The binder covers a mostly helical patch on an antibiotic biosynthesis monooxygenase from Planctomycetaceae, along with nearby loops and the edge of a strand. It is a nanobody, and it meets this surface with its three binding loops (CDR1, CDR2 and CDR3) and part of its framework. All structures and effects described here come from computation and not from experiment.

Target sequence: MIYVNVLLTVREAADVPEIRQLLQKQGELSRAEPGCLRFEVYQSKNDSKVFILNEHWESQTALDAHRLAEAYTTIYVPRVLPRVDRVPHPSGLVQ

Starting nanobody: QVQLVESGGGLVQAGGSLRLSCAASGFTLSEKDSGWYRQAPGKEREFVAAILSSGDSTYYADSVKGRFTISRDNAKNTVYLQMNSLKPEDTAVYYCAVLEIDGEDDDSIYLYWGQGTQVTVSS

Structure prediction before any mutation:
Amino acid sequence: MIYVNVLLTVREAADVPEIRQLLQKQGELSRAEPGCLRFEVYQSKNDSKVFILNEHWESQTALDAHRLAEAYTTIYVPRVLPRVDRVPHPSGLVQ
Amino acid sequence: QVQLVESGGGLVQAGGSLRLSCAASGFTLSEKDSGWYRQAPGKEREFVAAILSSGDSTYYADSVKGRFTISRDNAKNTVYLQMNSLKPEDTAVYYCAVLEIDGEDDDSIYLYWGQGTQVTVSS
Repeated sequence: MIYVNVLLTVREAADVPEIRQLLQKQGELSRAEPGCLRFEVYQSKNDSKVFILNEHWESQTALDAHRLAEAYTTIYVPRVLPRVDRVPHPSGLVQ
Repeated sequence: QVQLVESGGGLVQAGGSLRLSCAASGFTLSEKDSGWYRQAPGKEREFVAAILSSGDSTYYADSVKGRFTISRDNAKNTVYLQMNSLKPEDTAVYYCAVLEIDGEDDDSIYLYWGQGTQVTVSS
């Protein structure tokens, strides 16, 4: 089980509506990928520029494949990443 | 200095076959994850197939499963897409891409694209 939490901060407020729509589509596509057990996108209620990606992958192989899949290569990298500050947090589950 | 050059596209009748090639320079493809994508006129670019550097695991879009095969020839530093049973809806510009992640924590993400090769499937 691979857990990843990604913090994204949109640099320009004017980009927030488009980034929200792009991340929604990314979530839809990612949840359909082999080995994706969770892909949820949250927008902070305190700062609308801040988004959190909560990701569960069944294996490293599934995560590696995700990075070549449609969402990552056609949405995330070319359209989201140039407009955000990204801080990835590979995580362990605390129970 | 990184270059990806696609070739092998062309006009083919429905039911026919083509093999696309993506020759890489500035990369060692056996060390990188790579894939094929396509973009039809007026549509967004979409995923077709991927091959991982580790274990040679392959992945396919549902629309091409059973018809297309991705493979890699490390000696030629080339990734291929064998396309069989072609349909008019397969008509698109086909692009190869290579993903490079720099740094232990995914600090930098680089996606390199080729220039594309046209595939046209006539009925």

Numbering runs sequentially along each chain, with no antibody scheme, and substitutions always refer to the binder. At the start, binder D33, F47 and A50 gather around target L68, whose backbone takes a hydrogen bond from framework Y37. CDR2 lies against target D64 and A65, while CDR3 spans target R67, Y72, T73, V77, L81 and R86. This design is the first running best.

Does S34Y/D106K leave the predicted affinity intact? No, it drops sharply, and the model finds no reliable placement for the nanobody. In CDR3, D106 forms a salt bridge with target R67 and a backbone hydrogen bond to target R86. Lysine would bring positive charge toward these arginines, a plausible source of repulsion. Tyrosine also adds bulk in CDR1, where S34 only grazes target L68, so either substitution could be responsible.

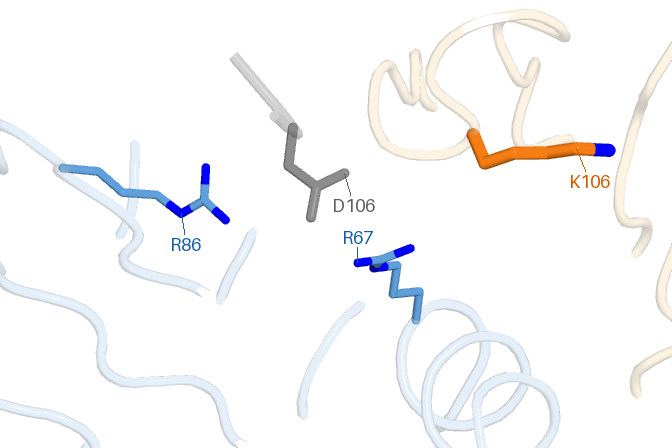
D106K near target R67 and R86, laid onto the earlier pose, with the old side chain gray, the new one orange and target residues blue. Each close-up shows one of several predicted models, with close polar atoms joined by dashes; the description keeps to bonds found in a majority of the models.

What is the predicted binding consequence of A50L/L99N? Binding is greatly reduced, with no convincing pose. A50 in CDR2 rests against target L68, and L99 in CDR3 against target R67. Leucine may be too large for the alanine's place, while asparagine offers a polar amide where a hydrocarbon had suited the arginine's long stem.

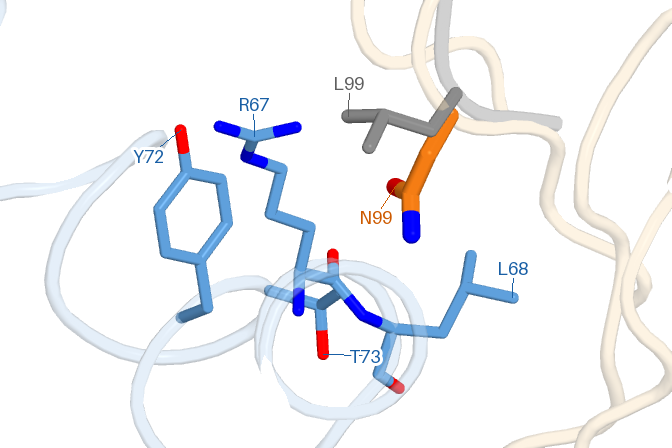
L99N on the earlier pose, with target R67, L68, Y72 and T73.

How does S54R/D106Y change binding to the target? It boosts predicted binding. S54 in CDR2 has no lasting contact, whereas R54 reaches target Q60 and T61 and forms a salt bridge with target D64. Y106 gives up the salt bridge to target R67, but lays its ring against that residue and target P88 and P90, and keeps the backbone bond to target R86.

Elsewhere, binder L52 gains target A65, binder Y59 gains target P34, and framework R45 leaves target T74. The new charge pair and the ring packing could both contribute. This variant becomes the running best, with both substitutions carried forward.

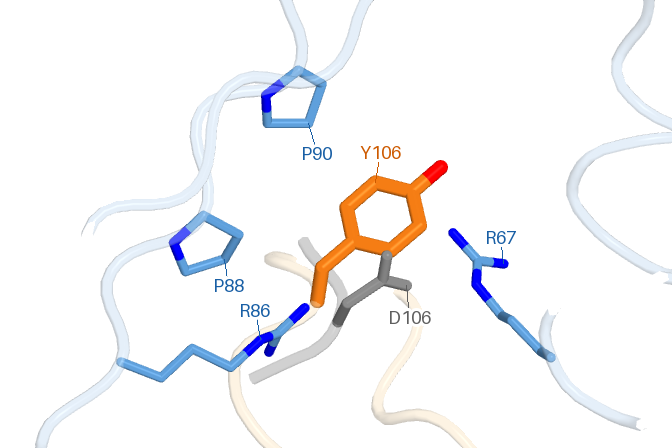
D106Y with target R67, R86, P88 and P90.

Where does D33W/S57G/L99M/I109V stand relative to the running best? Far behind in predicted binding, without a dependable pose. Tryptophan removes an acid near target D64 but puts a large ring beside target L68. Glycine may loosen CDR2, where S57 skims target T61. In CDR3, methionine reshapes the contact with target R67, and valine shortens a side chain that fits against target Y72, L81 and R86. Their separate effects are unknown.

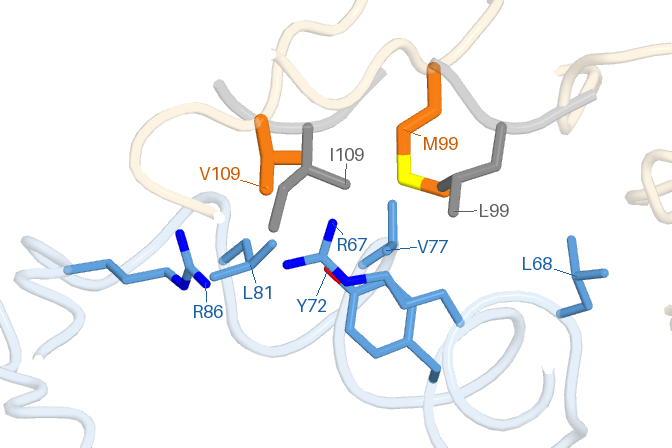
I109V and L99M with target R67, L68, Y72, V77, L81 and R86.

Can A50L/D105Y/Y106W/I109S be regarded as beneficial for engaging the target? No, it is predicted to be highly detrimental, and no trustworthy complex emerges. Leucine again enlarges the contact with target L68. Tyrosine replaces D105, which has no steady partner, and tryptophan enlarges the ring beside target R67, P88 and P90. Serine removes most of the hydrocarbon facing target Y72 and L81. Both crowding and lost packing are plausible.

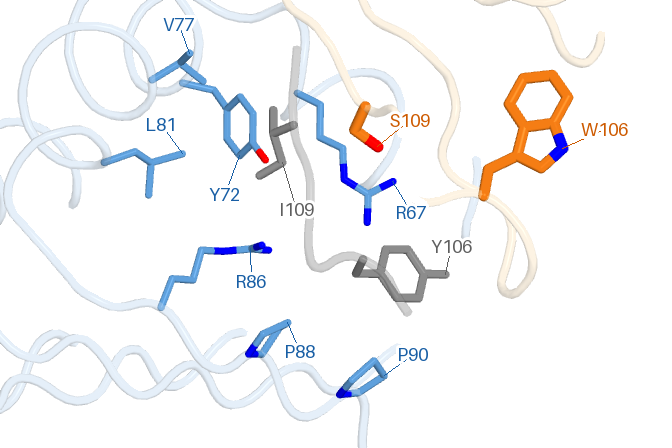
Y106W and I109S on the earlier pose, with target R67, Y72, V77, L81, R86, P88 and P90.

Is the computed affinity preserved with S34I/L99Q? No, it falls steeply, and the docking becomes uncertain. Isoleucine puts a branched group where serine barely reaches target L68, and glutamine makes the contact with target R67 more polar. This echoes earlier variants at positions 34 and 99, though neither position is tested alone.

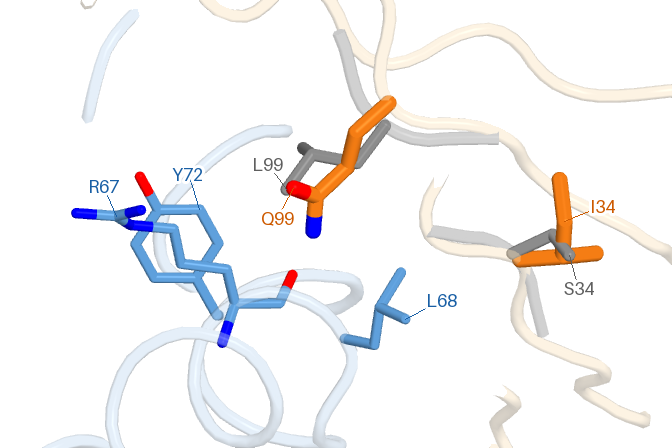
L99Q and S34I on the earlier pose, with target R67, L68 and Y72.

What does R54K/L111Y mean for binding? Predicted binding is reduced, although a pose is still found. K54 keeps the positive charge but loses the arginine's hold on target Q60, T61 and D64. In CDR3, Y111 retains the leucine's contacts with target T73 and V77, adds target Y72 and hydrogen-bonds to the backbone of target R67. Binder D105 gains a salt bridge with that arginine as binder I101 leaves it.

The additions do not make up for the losses. One reading is that arginine's longer reach and broad charged tip suit target D64 better than lysine does.

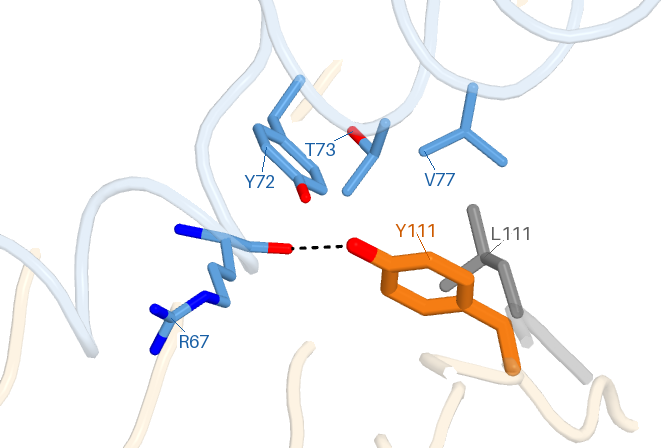
L111Y with target R67, Y72, T73 and V77.

How does G55D/I101L/Y106D/Y110T alter binding? It strengthens predicted binding. G55 in CDR2 has no steady contact, but D55 hydrogen-bonds to target T61, while binder R54 stops leaning on that residue. Restoring D106 trades the ring packing on target R67, P88 and P90 for the original salt bridge with R67, and the backbone bond to target R86 persists. L101 rests on target R67 as isoleucine did, and position 110 makes no lasting contact before or after.

The polar pairings are a likely explanation, but no substitution can take the credit alone. All four are carried forward with R54 as the new running best.

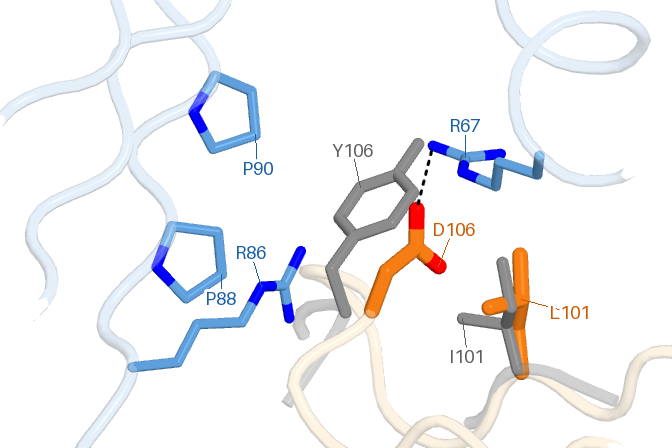
Y106D and I101L with target R67, R86, P88 and P90.

Where does D55M/D106S place against the running best? Far behind, by prediction, with no credible binding arrangement. Methionine cannot reproduce the aspartate's hydrogen bond to target T61. Serine offers target R67 neither the charge of aspartate nor the broad face of tyrosine, which may leave this end of CDR3 poorly held.

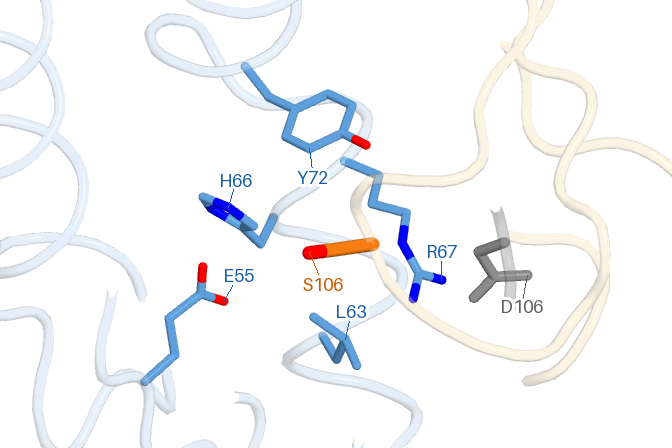
D106S on the earlier pose, with target E55, L63, H66, R67 and Y72.

Is I51V/L52Y/R54S/L111Y helpful for engaging the target? No, predicted binding suffers badly and the pose is unresolved. I51 only brushes target L68, but L52 sits against target T61, D64 and A65, where tyrosine may not fit. S54 forfeits the salt bridge to target D64, and Y111 enlarges the contact with target T73. Since S54 and Y111 each appear in earlier docked designs, suspicion falls on positions 51 and 52, or on the combination.

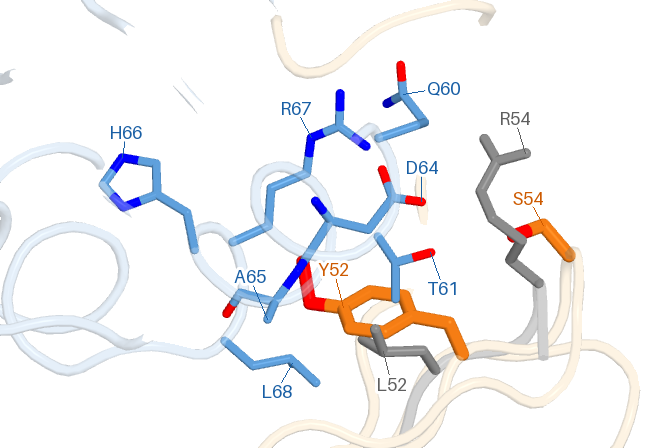
L52Y and R54S with target Q60, T61, D64, A65, H66, R67 and L68.

Does predicted affinity hold up under L52V/R54T/D105S/I109M? No, it drops a long way, and the nanobody cannot be placed with confidence. Valine and threonine both shorten CDR2's reach toward target D64, and threonine removes the complementary charge. D105 has only a glancing contact with target P88, while methionine swaps a branched side chain for a flexible one beside target Y72, L81 and R86.

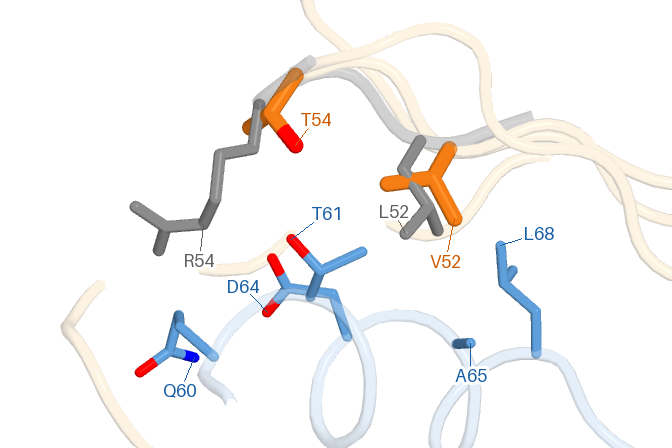
L52V and R54T with target Q60, T61, D64, A65 and L68.

How would you summarise the effect of S34F/L52Q/R54D/Y59L? Predicted binding is much reduced, and no reliable pose remains. D54 would face target D64 with the same charge, turning attraction into likely repulsion. Glutamine makes the packing at position 52 polar, leucine removes the ring lying on target P34 and A65, and phenylalanine adds bulk near target L68.

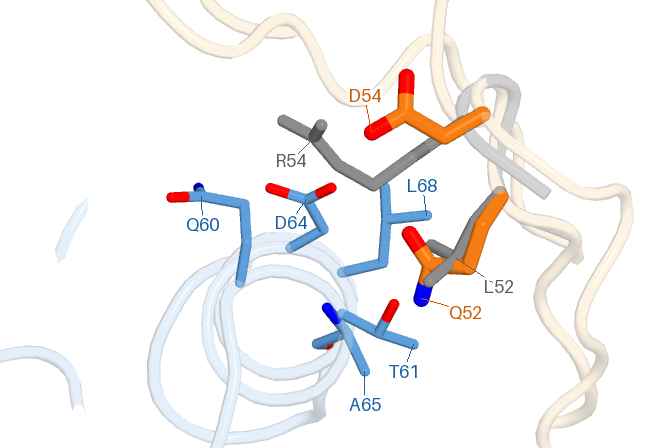
L52Q and R54D on the earlier pose, with target Q60, T61, D64, A65 and L68.

What does D33N/I109A do to binding? It severely erodes predicted binding, though the complex can still be modelled. N33 stays against target L68 and removes the like-charge pairing with target D64, which ought to help. However, A109 scarcely reaches target Y72 and loses the isoleucine's contacts with target L81 and R86. Binder L101 also leaves target R67. Lost CDR3 packing is the likelier cause.

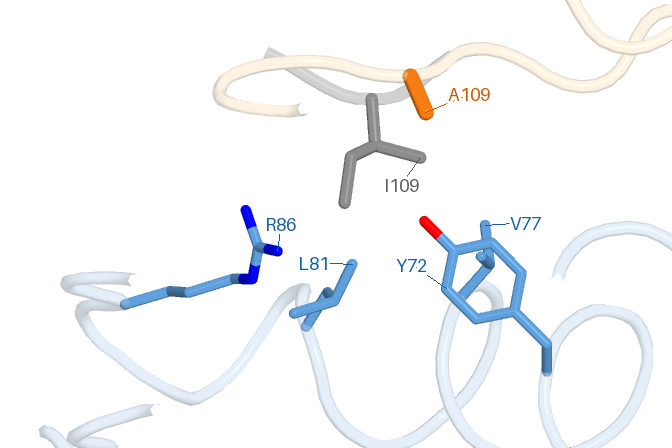
I109A with target Y72, V77, L81 and R86.

How does S34R/L52S/L99W/L111W compare with the running best? It trails far behind in predicted binding and has no well-defined pose. Serine strips away most of the side chain lying on target T61, D64 and A65. The other substitutions add considerable bulk near target L68, R67 and T73, so the variant may leave a gap in one place and crowd others.

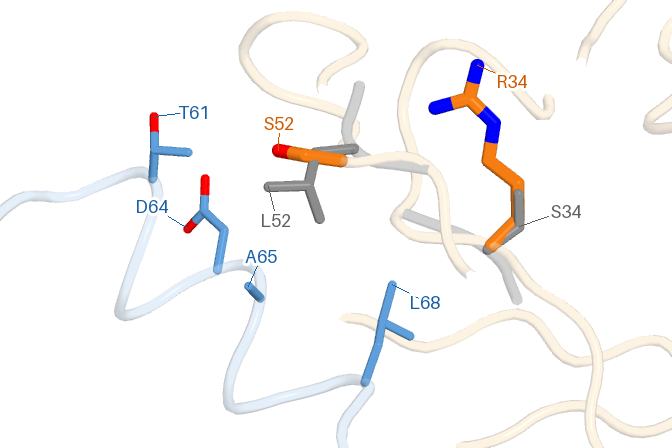
L52S and S34R on the earlier pose, with target T61, D64, A65 and L68.

Can L52Y/S57N be counted as a benefit? No, it is computed to be very harmful, and the binding mode is left in doubt. S57 makes only light contact with target T61, whereas L52 lies directly on the helix at target T61, D64 and A65. This second setback with Y52 suggests that the ring fits poorly, although asparagine may contribute.

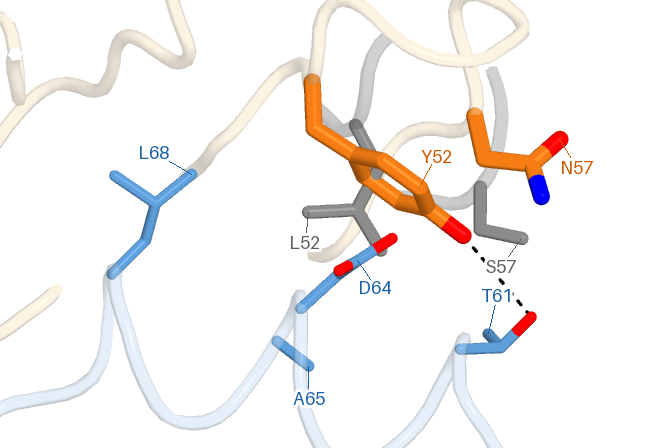
L52Y and S57N with target T61, D64, A65 and L68.

Does Y59S/L99D/L101G/D105M leave the expected affinity intact? No, it drops, and the nanobody adopts a different pose. S59 leaves target P34 and A65 to lie against target L68 and hydrogen-bond to its backbone. D99 trades target R67 for a hydrogen bond and packing with target Y72, plus a salt bridge with target R86. G101 loses target R67 and only skims R86, while position 105 shifts from grazing target P88 to grazing H89 and P90. The new polar bonds apparently do not repay the loss of the original fit.

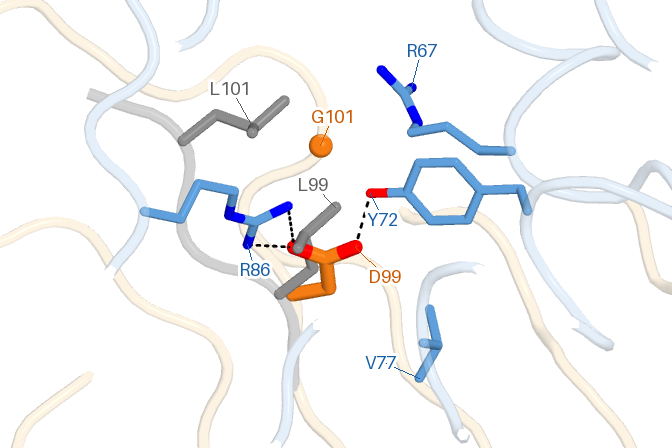
L99D and L101G with target R67, Y72, V77 and R86, with the old binder laid onto the new pose.

What is the binding consequence of L101F/L111I? Predicted binding is greatly reduced. Yet F101 still rests on target R67, and I111 keeps target T73 while adding V77. Binder L99 gains target L68, and binder I109 loses target L81. That loss may matter, but the contacts do not readily explain so large a fall.

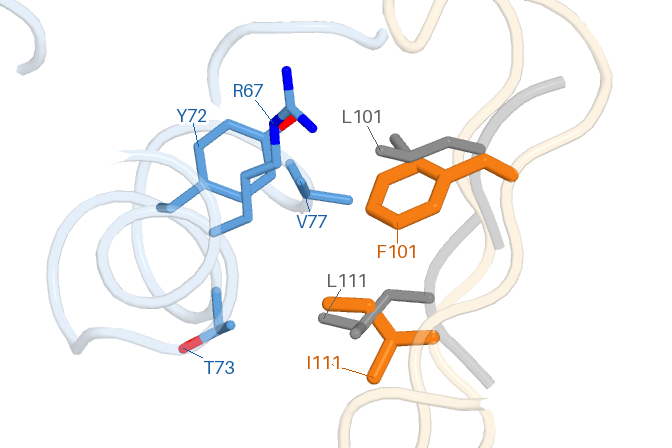
L111I and L101F with target R67, Y72, T73 and V77.

How does L52T/L101F change binding to the target? It erodes predicted binding heavily, leaving no dependable pose. Threonine is shorter and more polar than the leucine against target T61, D64 and A65. Phenylalanine again brings a rigid ring to target R67. Both F101 variants fare badly, though each carries another substitution.

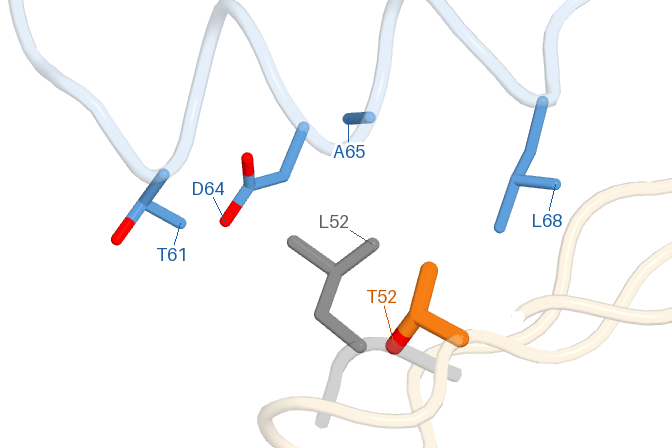
L52T with target T61, D64, A65 and L68.

The best design overall is S54R/G55D/I101L/Y110T, with the original D106 restored. Its predicted binding is far better than that of the starting nanobody, and its modelled interface carries moderate confidence.

Final nanobody: QVQLVESGGGLVQAGGSLRLSCAASGFTLSEKDSGWYRQAPGKEREFVAAILSRDDSTYYADSVKGRFTISRDNAKNTVYLQMNSLKPEDTAVYYCAVLELDGEDDDSITLYWGQGTQVTVSS

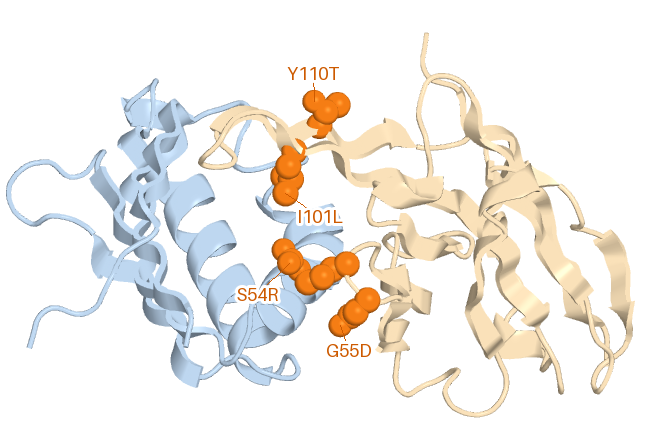
The whole final complex, with the target pale blue, the binder pale orange and side chains that differ from the start as orange spheres.

For this target, the predictions favor a nonpolar centre with matched polar groups at its edges. In CDR2, they favor R54 opposite target D64, a hydrogen-bonding D55 beside target T61, and L52 against the helix. Around target L68, the best design keeps small binder residues at 34 and 50, together with framework Y37 and F47, while binder Y59 covers target P34 and A65.

In CDR3, the predictions favor medium-sized aliphatic side chains: L99 and L101 on target R67, I109 against target Y72, L81 and R86, and L111 on target T73. Binder position 106 holds target R86 through its backbone and meets target R67 with either an acid or a tyrosine ring, with aspartate in the best design.

The changes to avoid are like charges facing target D64 or R67 from binder positions 54 and 106, added bulk at 34 and 50, replacement of L52 or L99, phenylalanine at 101, and shrinking I109. Every variant combines substitutions, so these are inferred preferences among predictions, and real binding remains untested.